The target is SigW from Planctomycetota, an ECF sigma factor, a type of protein that directs bacterial RNA polymerase to particular promoters.

Target sequence: MTQVSEREIISQIKKGNQAALGSLLKSQQTRLFNVCLRMVGNRDDAAEVTQETFLKVIANISKYRGDAKLTTWMTRIAINQSISFLRKRKYRLVVSLDEPRGTSGGGSGYDDQATALRAQIADDREPGPELSVEKKEMLGKLQEAMGDLEEEFRAILILRDIEQMEYKQIADVLHLPQGTVKSRLFRARLALREAMQKRCSDEKSDRGAMSGAAGQGEVQHD

The starting design is a minibinder of 86 residues: SESKKRIKRIKEDAKDLAESLSGKSAEEQAEALEEWISKLAKMIKKYLKSDDDEDDEDDEEDLALFIFALVMMMAAVEALERIAAQ

Here is the predicted structure of the unmutated complex.
């Protein structure tokens, strides 16, 4: 049923129906933006990569042959664009630094700064609905832990655990032997757990800084 | 296995929660989601603090459960934020 609808949409796009193309891109915009955001770690970079992804979809949709679902094909483009972006960003950081600091996925620091600024403004004006501070911190630590991972581990986690892509399709997207997907996924999941364990071990220091220890928002755990 | 059974129960509980929300006010929906998020967060913290045998086959299933709980909590928080924005 969905596959029949997908073939009709693609047929209209190949005939030059730009409204059909626009509807397809609109229907996928939020999902693909979130894929890119989880890969690159901040909204400005994610918006850039998402736009590049759409340009690649537009340029290559006539070559789409239906070997995979259309959404899988578009997700492959988004992941490839995200990895390319990350590698360019990593190269500039390594080449331009006076001192390597081991920063990876600078989006974690960006999220913390944005969160602190918004909390300051909101506290003056609005008693808004509150997700507990503890739960917001857990989500922030997940984002930071994802940023600690190699991009290949990050990608396979997103593809399997968030996008629920089948192993065969993941192998195609990541150019892996199909028998390698399970072992790579296990290692990626272990790396995420370890990164989460490290950041949640620091939870008491973060809470102490927020709840009355000296120095708010500048916790240096050691 | 125990972790696969827990994943199945979490899936069923999430489906039951989603069905129950359609008859509730926005305030009641938010409260139900907050309780669900708290349950998932406790499970996540328990797995993060456990001293597991690193080479055990059960570690694969425990990791799968841990990752699934994280993803479910993320989805539930997103749903709560949508309700709060209304």
């Amino acid at each position: 049923m969905t596959q029949v609808s997908e073939r009709e949409i693609i047929s209209q796009i190949k005939k030059g129906n730009q409204a059909a193309l626009g509807s397809l891109l609109k229907s996928q915009q939020t999902r693909l933006f979130n894929v890119c955001l989880r890969m690159v770690g901040n909204r400005d970079d994610a918006a850039e990569v998402t736009q590049e992804t759409f340009l690649k979809v537009i340029a290559n949709i006539s070559k789409y042959r239906g070997d995979a679902k259309l959404t899988t094909w578009m997700t492959r483009i988004a992941i490839n664009q995200s990895i390319s972006f990350l590698r360019k960003r990593k190269y500039r950081l390594v080449v331009s630094l006076d001192e390597p600091r081991g920063t990876s996925g600078g989006g974690s620091g960006y999220d913390d700064q944005a969160t602190a600024l918004r909390a300051q403004i909101a506290d003056d004006r609005e008693p808004g609905p509150e997700l507990s501070v503890e739960k917001k911190e857990m989500l922030g630590k997940l984002q930071e832990a994802m940023g600690d991972l190699e991009e290949e581990f990050r990608a396979i986690l997103i593809l399997r655990d968030i996008e629920q892509m089948e192993y065969k399709q993941i192998a195609d997207v990541l150019h892996l032997p199909q028998g390698t997907v399970k072992s790579r996924l296990f290692r990626a999941r272990l790396a995420l757990r370890e990164a989460m364990q490290k950041r949640c071990s620091d939870e008491k220091s973060d809470r102490g800084a927020m709840s009355g220890a000296a120095g708010q928002g500048e916790v240096q755990h050691d | 296995s125990e972790s696969k059974k827990r994943i199945k129960r979490i899936k069923e509980d999430a489906k039951d929660l989603a069905e129950s929300l359609s008859g509730k006010s926005a305030e009641e929906q938010a409260e139900a989601l907050e309780e669900w998020i708290s349950k998932l967060a406790k499970m996540i913290k328990k797995y993060l603090k456990s001293d597991d045998d690193e080479d055990d086959e059960d570690d694969e299933e425990d990791l799968a459960l841990f990752i699934f709980a994280l993803v479910m909590m993320m989805a539930a928080v997103e749903a709560l934020e949508r309700i709060a924005a209304q």

The site is mostly helical. It has a nonpolar stretch that includes Met138, Leu139, Leu142 and Met196, along with charged residues such as Arg38, Glu134, Arg189 and Arg193. The binder meets it with helices 2 and 3. All structures and outcomes here come from computation, not measurement. Mutations are always in the binder, and the residues they contact belong to the target.

In the starting design, Ile37 rests on Lys135, and Leu63 lies against Phe186, Arg189, Leu190 and Arg193. How does Ile37Gly + Leu63Phe look for binding?

Very poor: predicted binding deteriorates sharply, and no reliable pose emerges. Glycine removes a side chain and can destabilize a helix, while phenylalanine may crowd its neighbours. Either could be responsible.

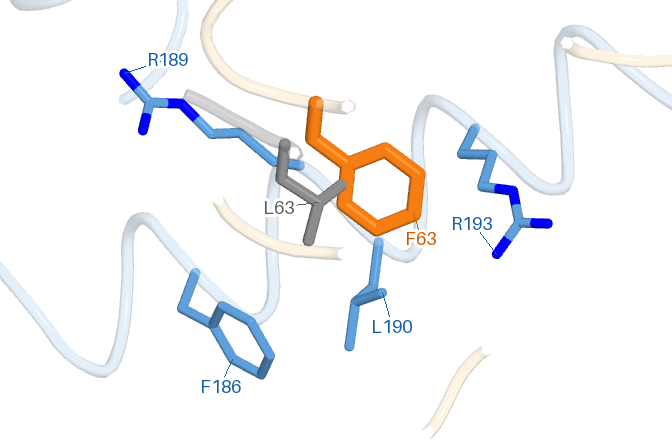
Leu63Phe beside the target's Phe186, Arg189, Leu190 and Arg193, with the old side chain gray, the new one orange and target residues blue. In every panel, a dashed line is a polar contact in that particular model; a bond that most other predictions lack is treated as absent in the text.

Glu34 only grazes Glu130 and Lys135, while Glu78 forms a salt bridge with Arg38. Is Glu34Lys + Glu78Asp a gain, a loss or neutral for binding?

A predicted gain, and this candidate becomes the running best. Lys34 forms a salt bridge with Glu130 and Asp78 keeps the one with Arg38, though the binder's Ser38 loses its hydrogen bond to Lys135. Placing a positive charge near Glu130 plausibly helps, but neither mutation is tested alone.

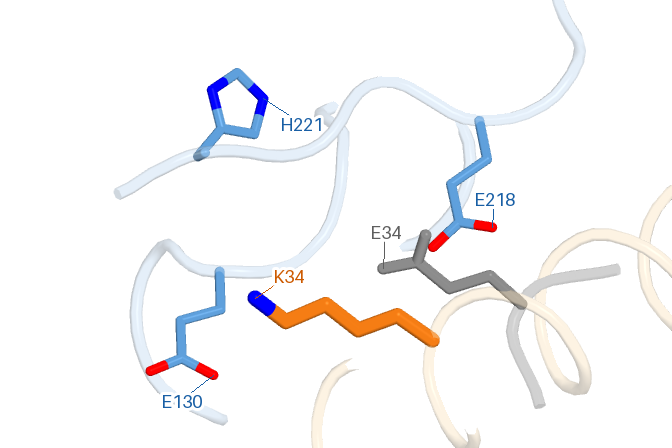
Glu34Lys with the target's Glu130, Glu218 and His221.

Lys42, on helix 2, has no lasting contact with the target. Does Lys42Val compromise recognition?

No, predicted recognition is about the same, and the running best stands. Val42 finds no partner either, so this position probably lies outside the working interface.

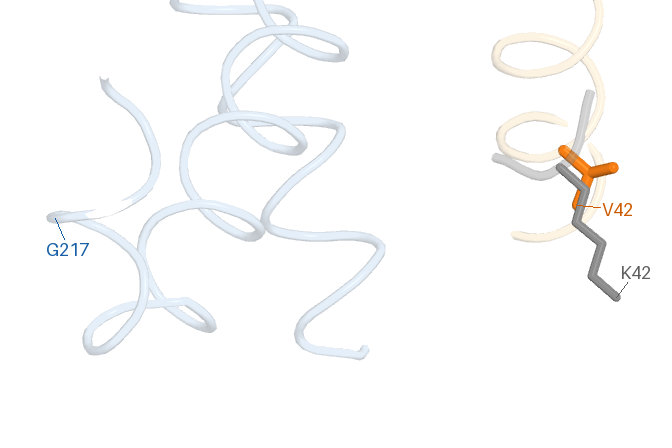
Lys42Val with the target's Gly217.

Leu70, on helix 3, sits against Leu142 and Leu192. Does Leu70Ile impair binding?

No, it improves predicted binding and joins the running best. Ile70 keeps Leu142 and trades Leu192 for Met196, while the binder's Met74 gains contact with Arg38. The two side chains are the same size, so isoleucine's earlier branch point probably just fits this nonpolar patch better.

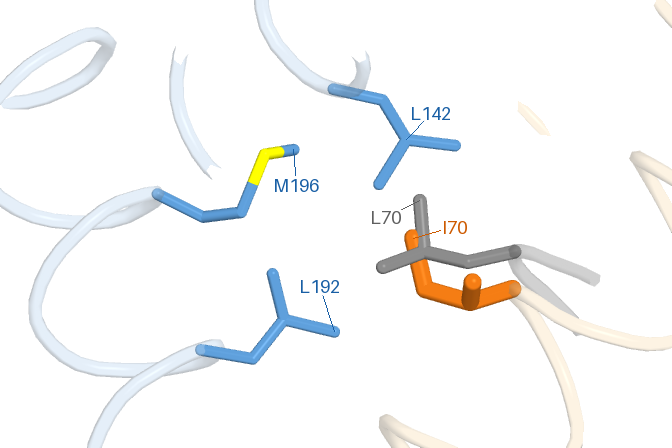
Leu70Ile among the target's Leu142, Leu192 and Met196.

Leu48 touches Met196 and Gln197, Asp59 pairs with Arg193, Leu63 occupies its site by Phe186, and Glu81 rests on Pro129. Does the Leu48Ile + Asp59Ala + Leu63Trp + Glu81Asp candidate hold on more tightly?

Seemingly not; its predicted grip loosens drastically, leaving no trustworthy pose. Alanine cannot form the salt bridge, and tryptophan may be too bulky at 63, but the blame cannot be divided among four mutations.

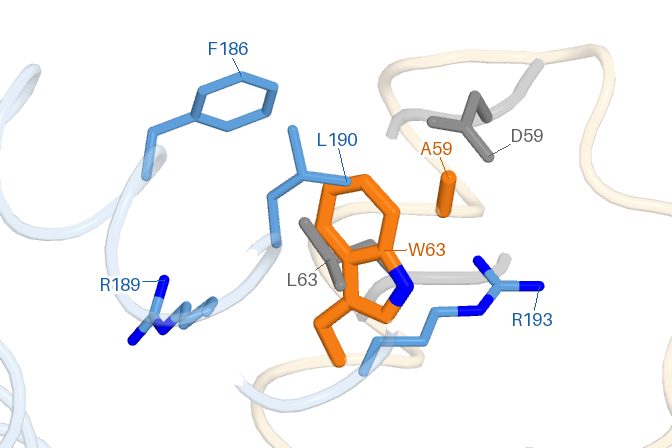
Leu63Trp and Asp59Ala near the target's Phe186, Arg189, Leu190 and Arg193.

Lys45, on helix 2, forms a salt bridge with Glu203 in the running best. How does Lys45Tyr look for binding?

Unremarkable, with predicted binding about level, so it is not kept. Tyr45 lies against Met138 and Cys200, the pose shifts, and the binder's Ala41 leaves Met138. The ring's new packing may roughly offset the lost contacts.

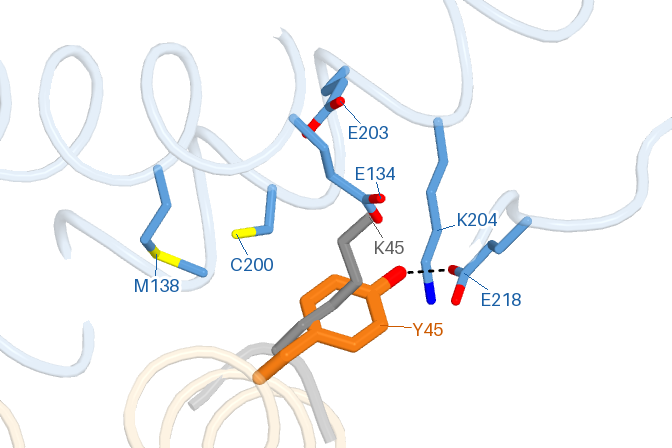
Lys45Tyr with the target's Glu134, Met138, Cys200 and Glu203.

Along helix 3, Glu60 and Leu63 both touch Phe186, Phe66 covers Leu192, Arg193 and Met196, and Ile67 meets Asp161 and Arg189. Is Glu60Gln + Leu63Ile + Phe66Tyr + Ile67Val a gain, a loss or neutral?

A large predicted loss, with no dependable pose. Each swap is conservative, but together they reshape a continuous binding face, which may leave it unable to seat properly.

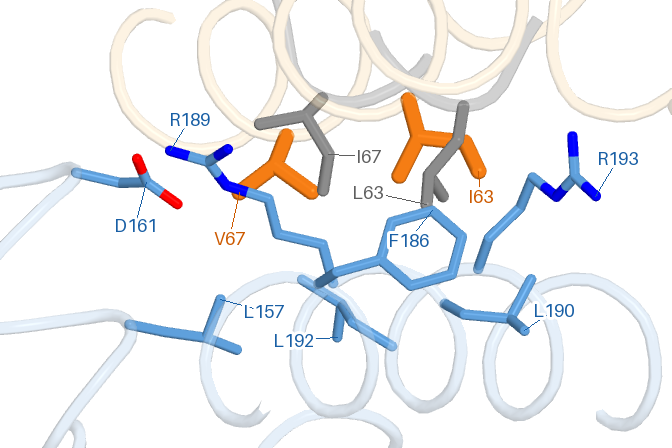
Leu63Ile and Ile67Val near the target's Asp161, Phe186, Arg189 and Arg193.

Leu63 touches Leu190 and Phe186 as well as Arg189 and Arg193. Does Leu63Met alone compromise recognition?

Yes, predicted recognition suffers, and leucine stays. Met63 keeps three of those partners but loses Phe186. Methionine is also nonpolar, so the likely problem is shape: its flexible, unbranched chain may fill the space less snugly.

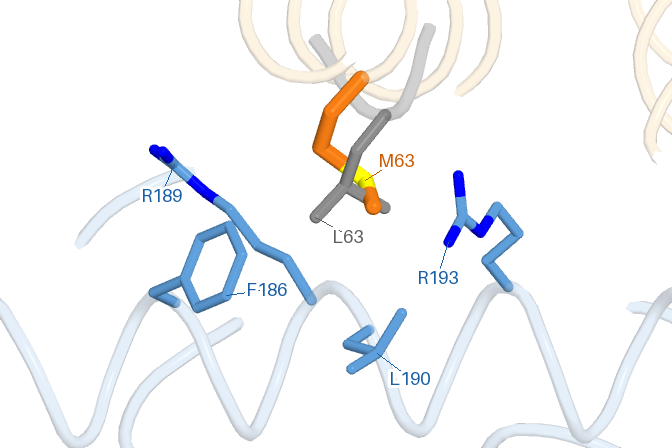
Leu63Met among the target's Phe186, Arg189, Leu190 and Arg193.

With Leu63 nestled among those same residues, does Leu63His impair binding?

Yes, predicted binding is severely impaired. His63 touches Phe186 and Leu190 and even hydrogen-bonds to Arg193, but it loses Arg189. The pose shifts, and the binder's Asp59 loses its salt bridge with Arg193. A flat, polar ring seems a poor substitute for leucine, and the new polar contacts here and on helix 2 do not compensate.

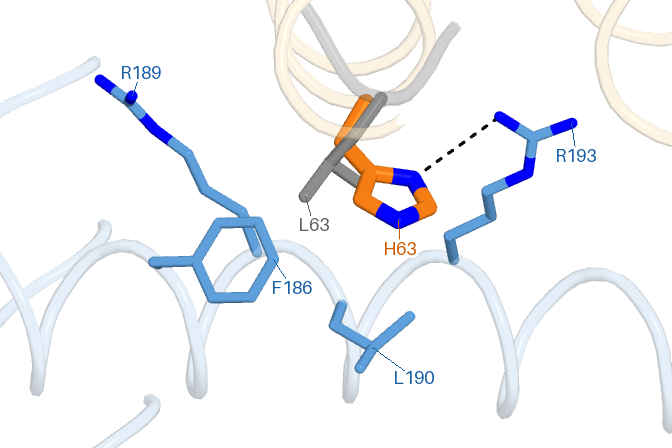
Leu63His with the target's Phe186, Arg189, Leu190 and Arg193.

Lys45 pairs with Glu203, and Asp78 with Arg38. Does the Lys45Tyr + Asp78Glu candidate hold on more tightly?

Seemingly not; its predicted grip stays similar, and the running best is unchanged. Tyr45 again meets Met138 and Cys200, and Glu78 preserves the salt bridge. Since Lys45Tyr alone is also neutral, either acid appears to serve at 78. That hints that Lys34 drives the earlier gain.

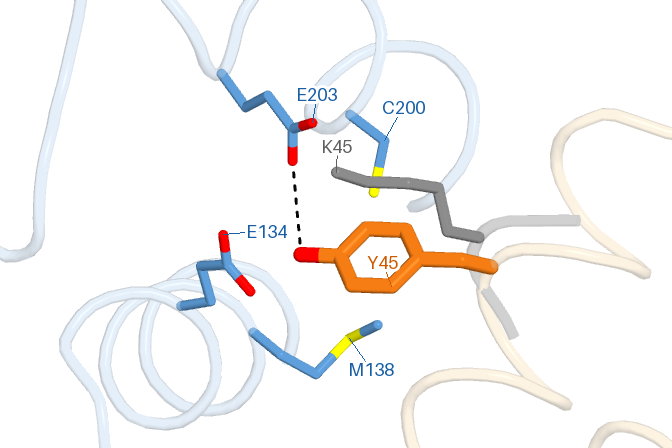
Lys45Tyr beside the target's Glu134, Met138, Cys200 and Glu203.

Near the end of helix 3, Asp78 pairs with Arg38 and Glu81 leans on Pro129. How does Asp78Leu + Glu81Asp look for binding?

Poor; predicted binding deteriorates. Leu78 touches Asn34 but has no charge to offer Arg38, and the shorter Asp81 makes no stable contact. The missing salt bridge is a likely cause, though it is not isolated.

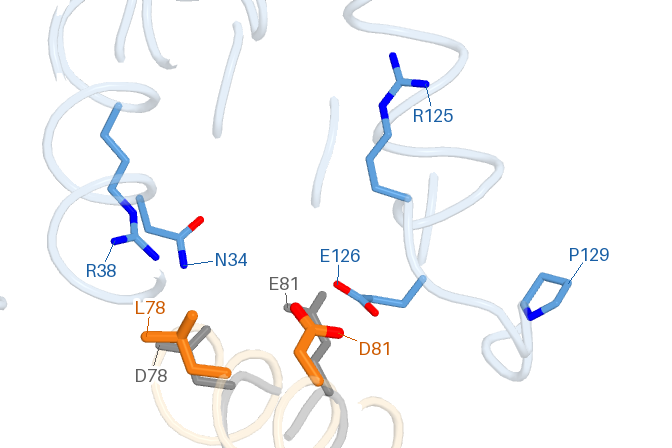
Asp78Leu and Glu81Asp near the target's Asn34, Arg38 and Pro129.

Ile37 brushes Leu131, Leu48 touches Met196 and Gln197, Ile70 meets Leu142 and Met196, and Asp78 pairs with Arg38. Is Ile37Trp + Leu48Glu + Ile70Val + Asp78Gln a gain, a loss or neutral?

A large predicted loss. Trp37 reaches Lys135 and Met138, and Glu48 hydrogen-bonds with Gln197, but Val70 loses Met196 and Gln78 forms no salt bridge. The pose shifts, and the binder's Ala41 and Ile44 both leave Met138. The tryptophan may be displacing them, although any of the mutations could contribute.

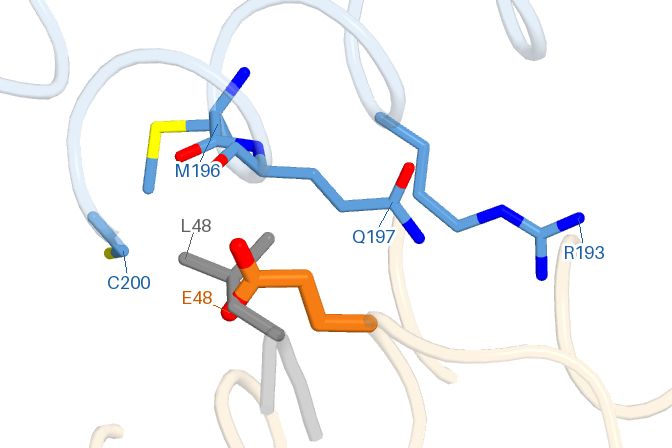
Leu48Glu with the target's Arg193, Met196, Gln197 and Cys200.

Glu81 lies against Pro129, in a target loop. Does Glu81Ala compromise recognition?

No, predicted recognition is essentially unaffected, and the running best stands. Ala81 hardly reaches Pro129, suggesting that this contact matters little. It also points toward Asp78Leu as the costlier half of Asp78Leu + Glu81Asp.

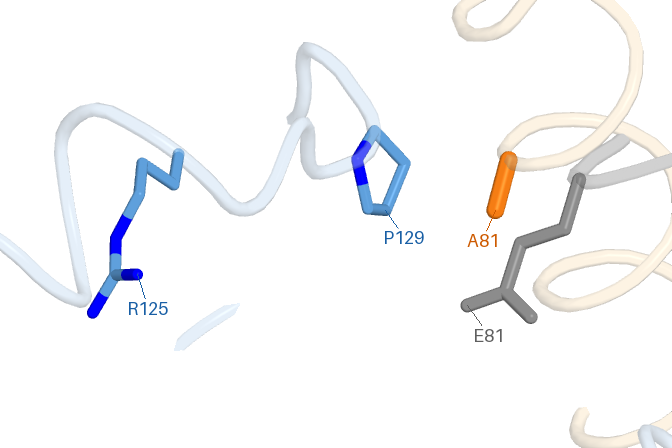
Glu81Ala with the target's Arg125 and Pro129.

Lys34 touches Leu131 and hydrogen-bonds to the backbone of Glu130, Ile44 rests on Met138, Leu63 sits by Phe186, and Glu81 meets Pro129. Does Lys34Asn + Ile44Met + Leu63Val + Glu81Leu impair binding?

Yes, predicted binding falls steeply, and the pose shifts. Asn34 keeps the hydrogen bond, Met44 adds Met196 and Leu81 stays on Pro129, but the smaller Val63 loses Phe186. The single mutations at 63 make valine a leading suspect, without clearing the others.

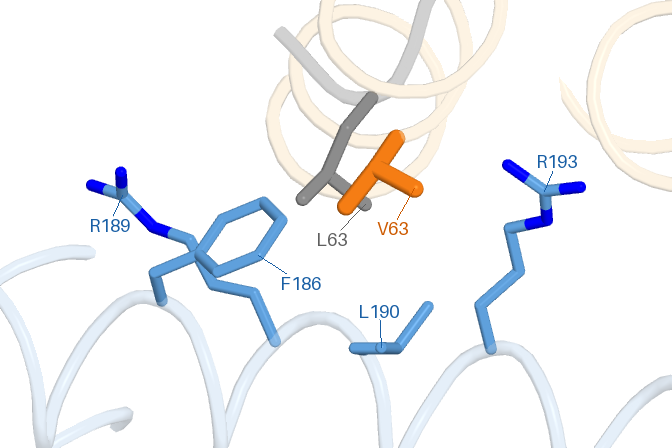
Leu63Val among the target's Phe186, Arg189, Leu190 and Arg193.

Asp51, in a binder loop, has no regular partner, while Glu81 touches Pro129. Does the Asp51Glu + Glu81Ile candidate hold on more tightly?

Seemingly not; its predicted grip is much the same, and neither mutation is kept. Glu51 remains free and Ile81 rests on Pro129. Position 81 apparently needs no charge and gains little from a nonpolar side chain.

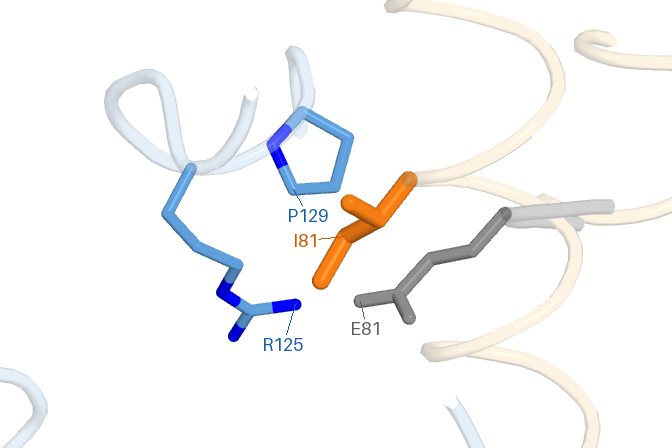
Glu81Ile with the target's Arg125 and Pro129.

Lys42 makes no persistent contact with the target. How does the charge reversal Lys42Glu look for binding?

Unremarkable, with predicted binding unchanged and the running best retained. Glu42 also goes without a partner, which supports the idea that this position contributes little.

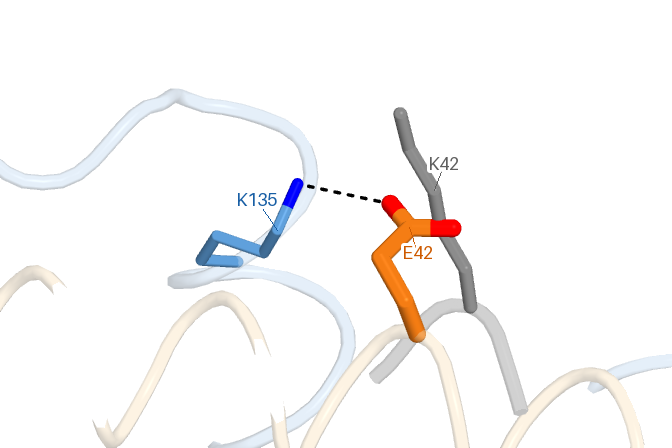
Lys42Glu with the target's Lys135.

Ala41 touches Met138, Asp62 grazes Arg193, Val71 rests on Asp161, and Met74 lies against Arg38, Leu142 and Ile162. Is Ala41Val + Asp62Asn + Val71Ser + Met74Leu a gain, a loss or neutral?

A predicted gain, and all four mutations enter the running best. Val41 reaches Glu134 as well as Met138, and Ser71 hydrogen-bonds to the backbone of Asp161. Asn62 and Leu74 keep their predecessors' contacts. Fuller packing at 41 and a polar partner for Asp161 are plausible reasons, but no single mutation can take the credit.

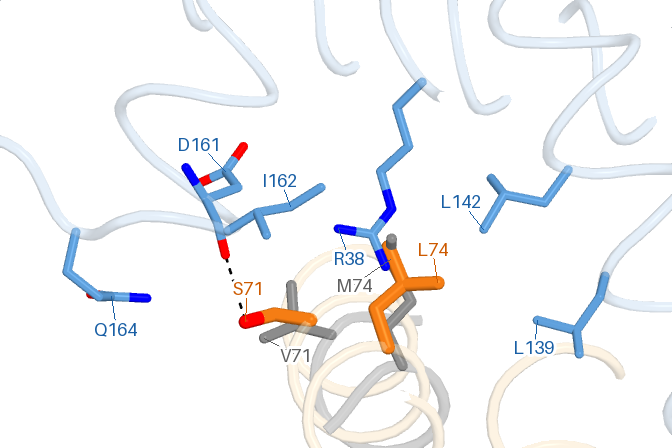
Met74Leu and Val71Ser near the target's Arg38, Leu142, Asp161 and Ile162.

That candidate is the best overall, with a confidently modelled interface and predicted binding far better than the starting design's. It carries Glu34Lys + Ala41Val + Asp62Asn + Leu70Ile + Val71Ser + Met74Leu + Glu78Asp.

Final sequence: SESKKRIKRIKEDAKDLAESLSGKSAEEQAEALKEWISKLVKMIKKYLKSDDDEDDEDDEENLALFIFAISMMLAAVDALERIAAQ

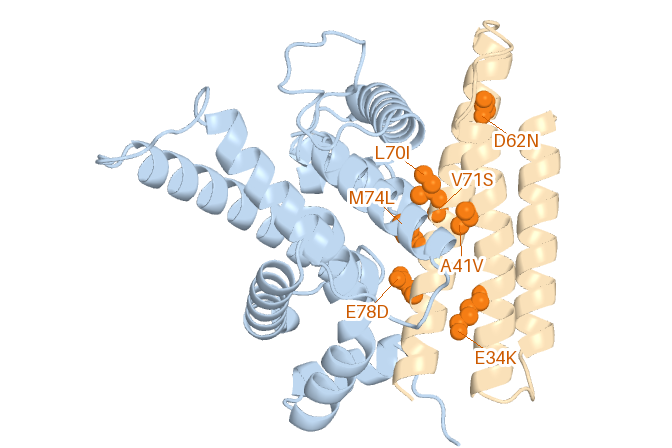
The whole final complex, with the target pale blue, the binder pale orange and side chains that differ from the start as orange spheres.

What does this target want from a binder?

The predictions favor closely fitted nonpolar side chains. The clearest case is the binder's Leu63, set among the target's Phe186, Arg189, Leu190 and Arg193: every candidate that replaces it does worse, although only methionine and histidine are tested alone. Isoleucine is preferred to leucine at 70, against Leu142. In the best model, the binder's Val41, Ile44, Met73, Leu74 and Val77 cover the patch around Met138, Leu139 and Leu142, while its Leu48, Phe66 and Ile67 extend along the helix bearing Arg189 and Met196.

Among polar contacts, the predictions favor an acid at 78 for the target's Arg38, lysine at 34 near Glu130, serine at 71 by Asp161 and a retained Asp59 for Arg193, though the evidence comes from combined mutations. Binder positions 42, 45, 51 and 81 look more forgiving. The changes to avoid are replacing Leu63, removing the charge at 78, and giving up a snug nonpolar fit for the sake of an extra hydrogen bond.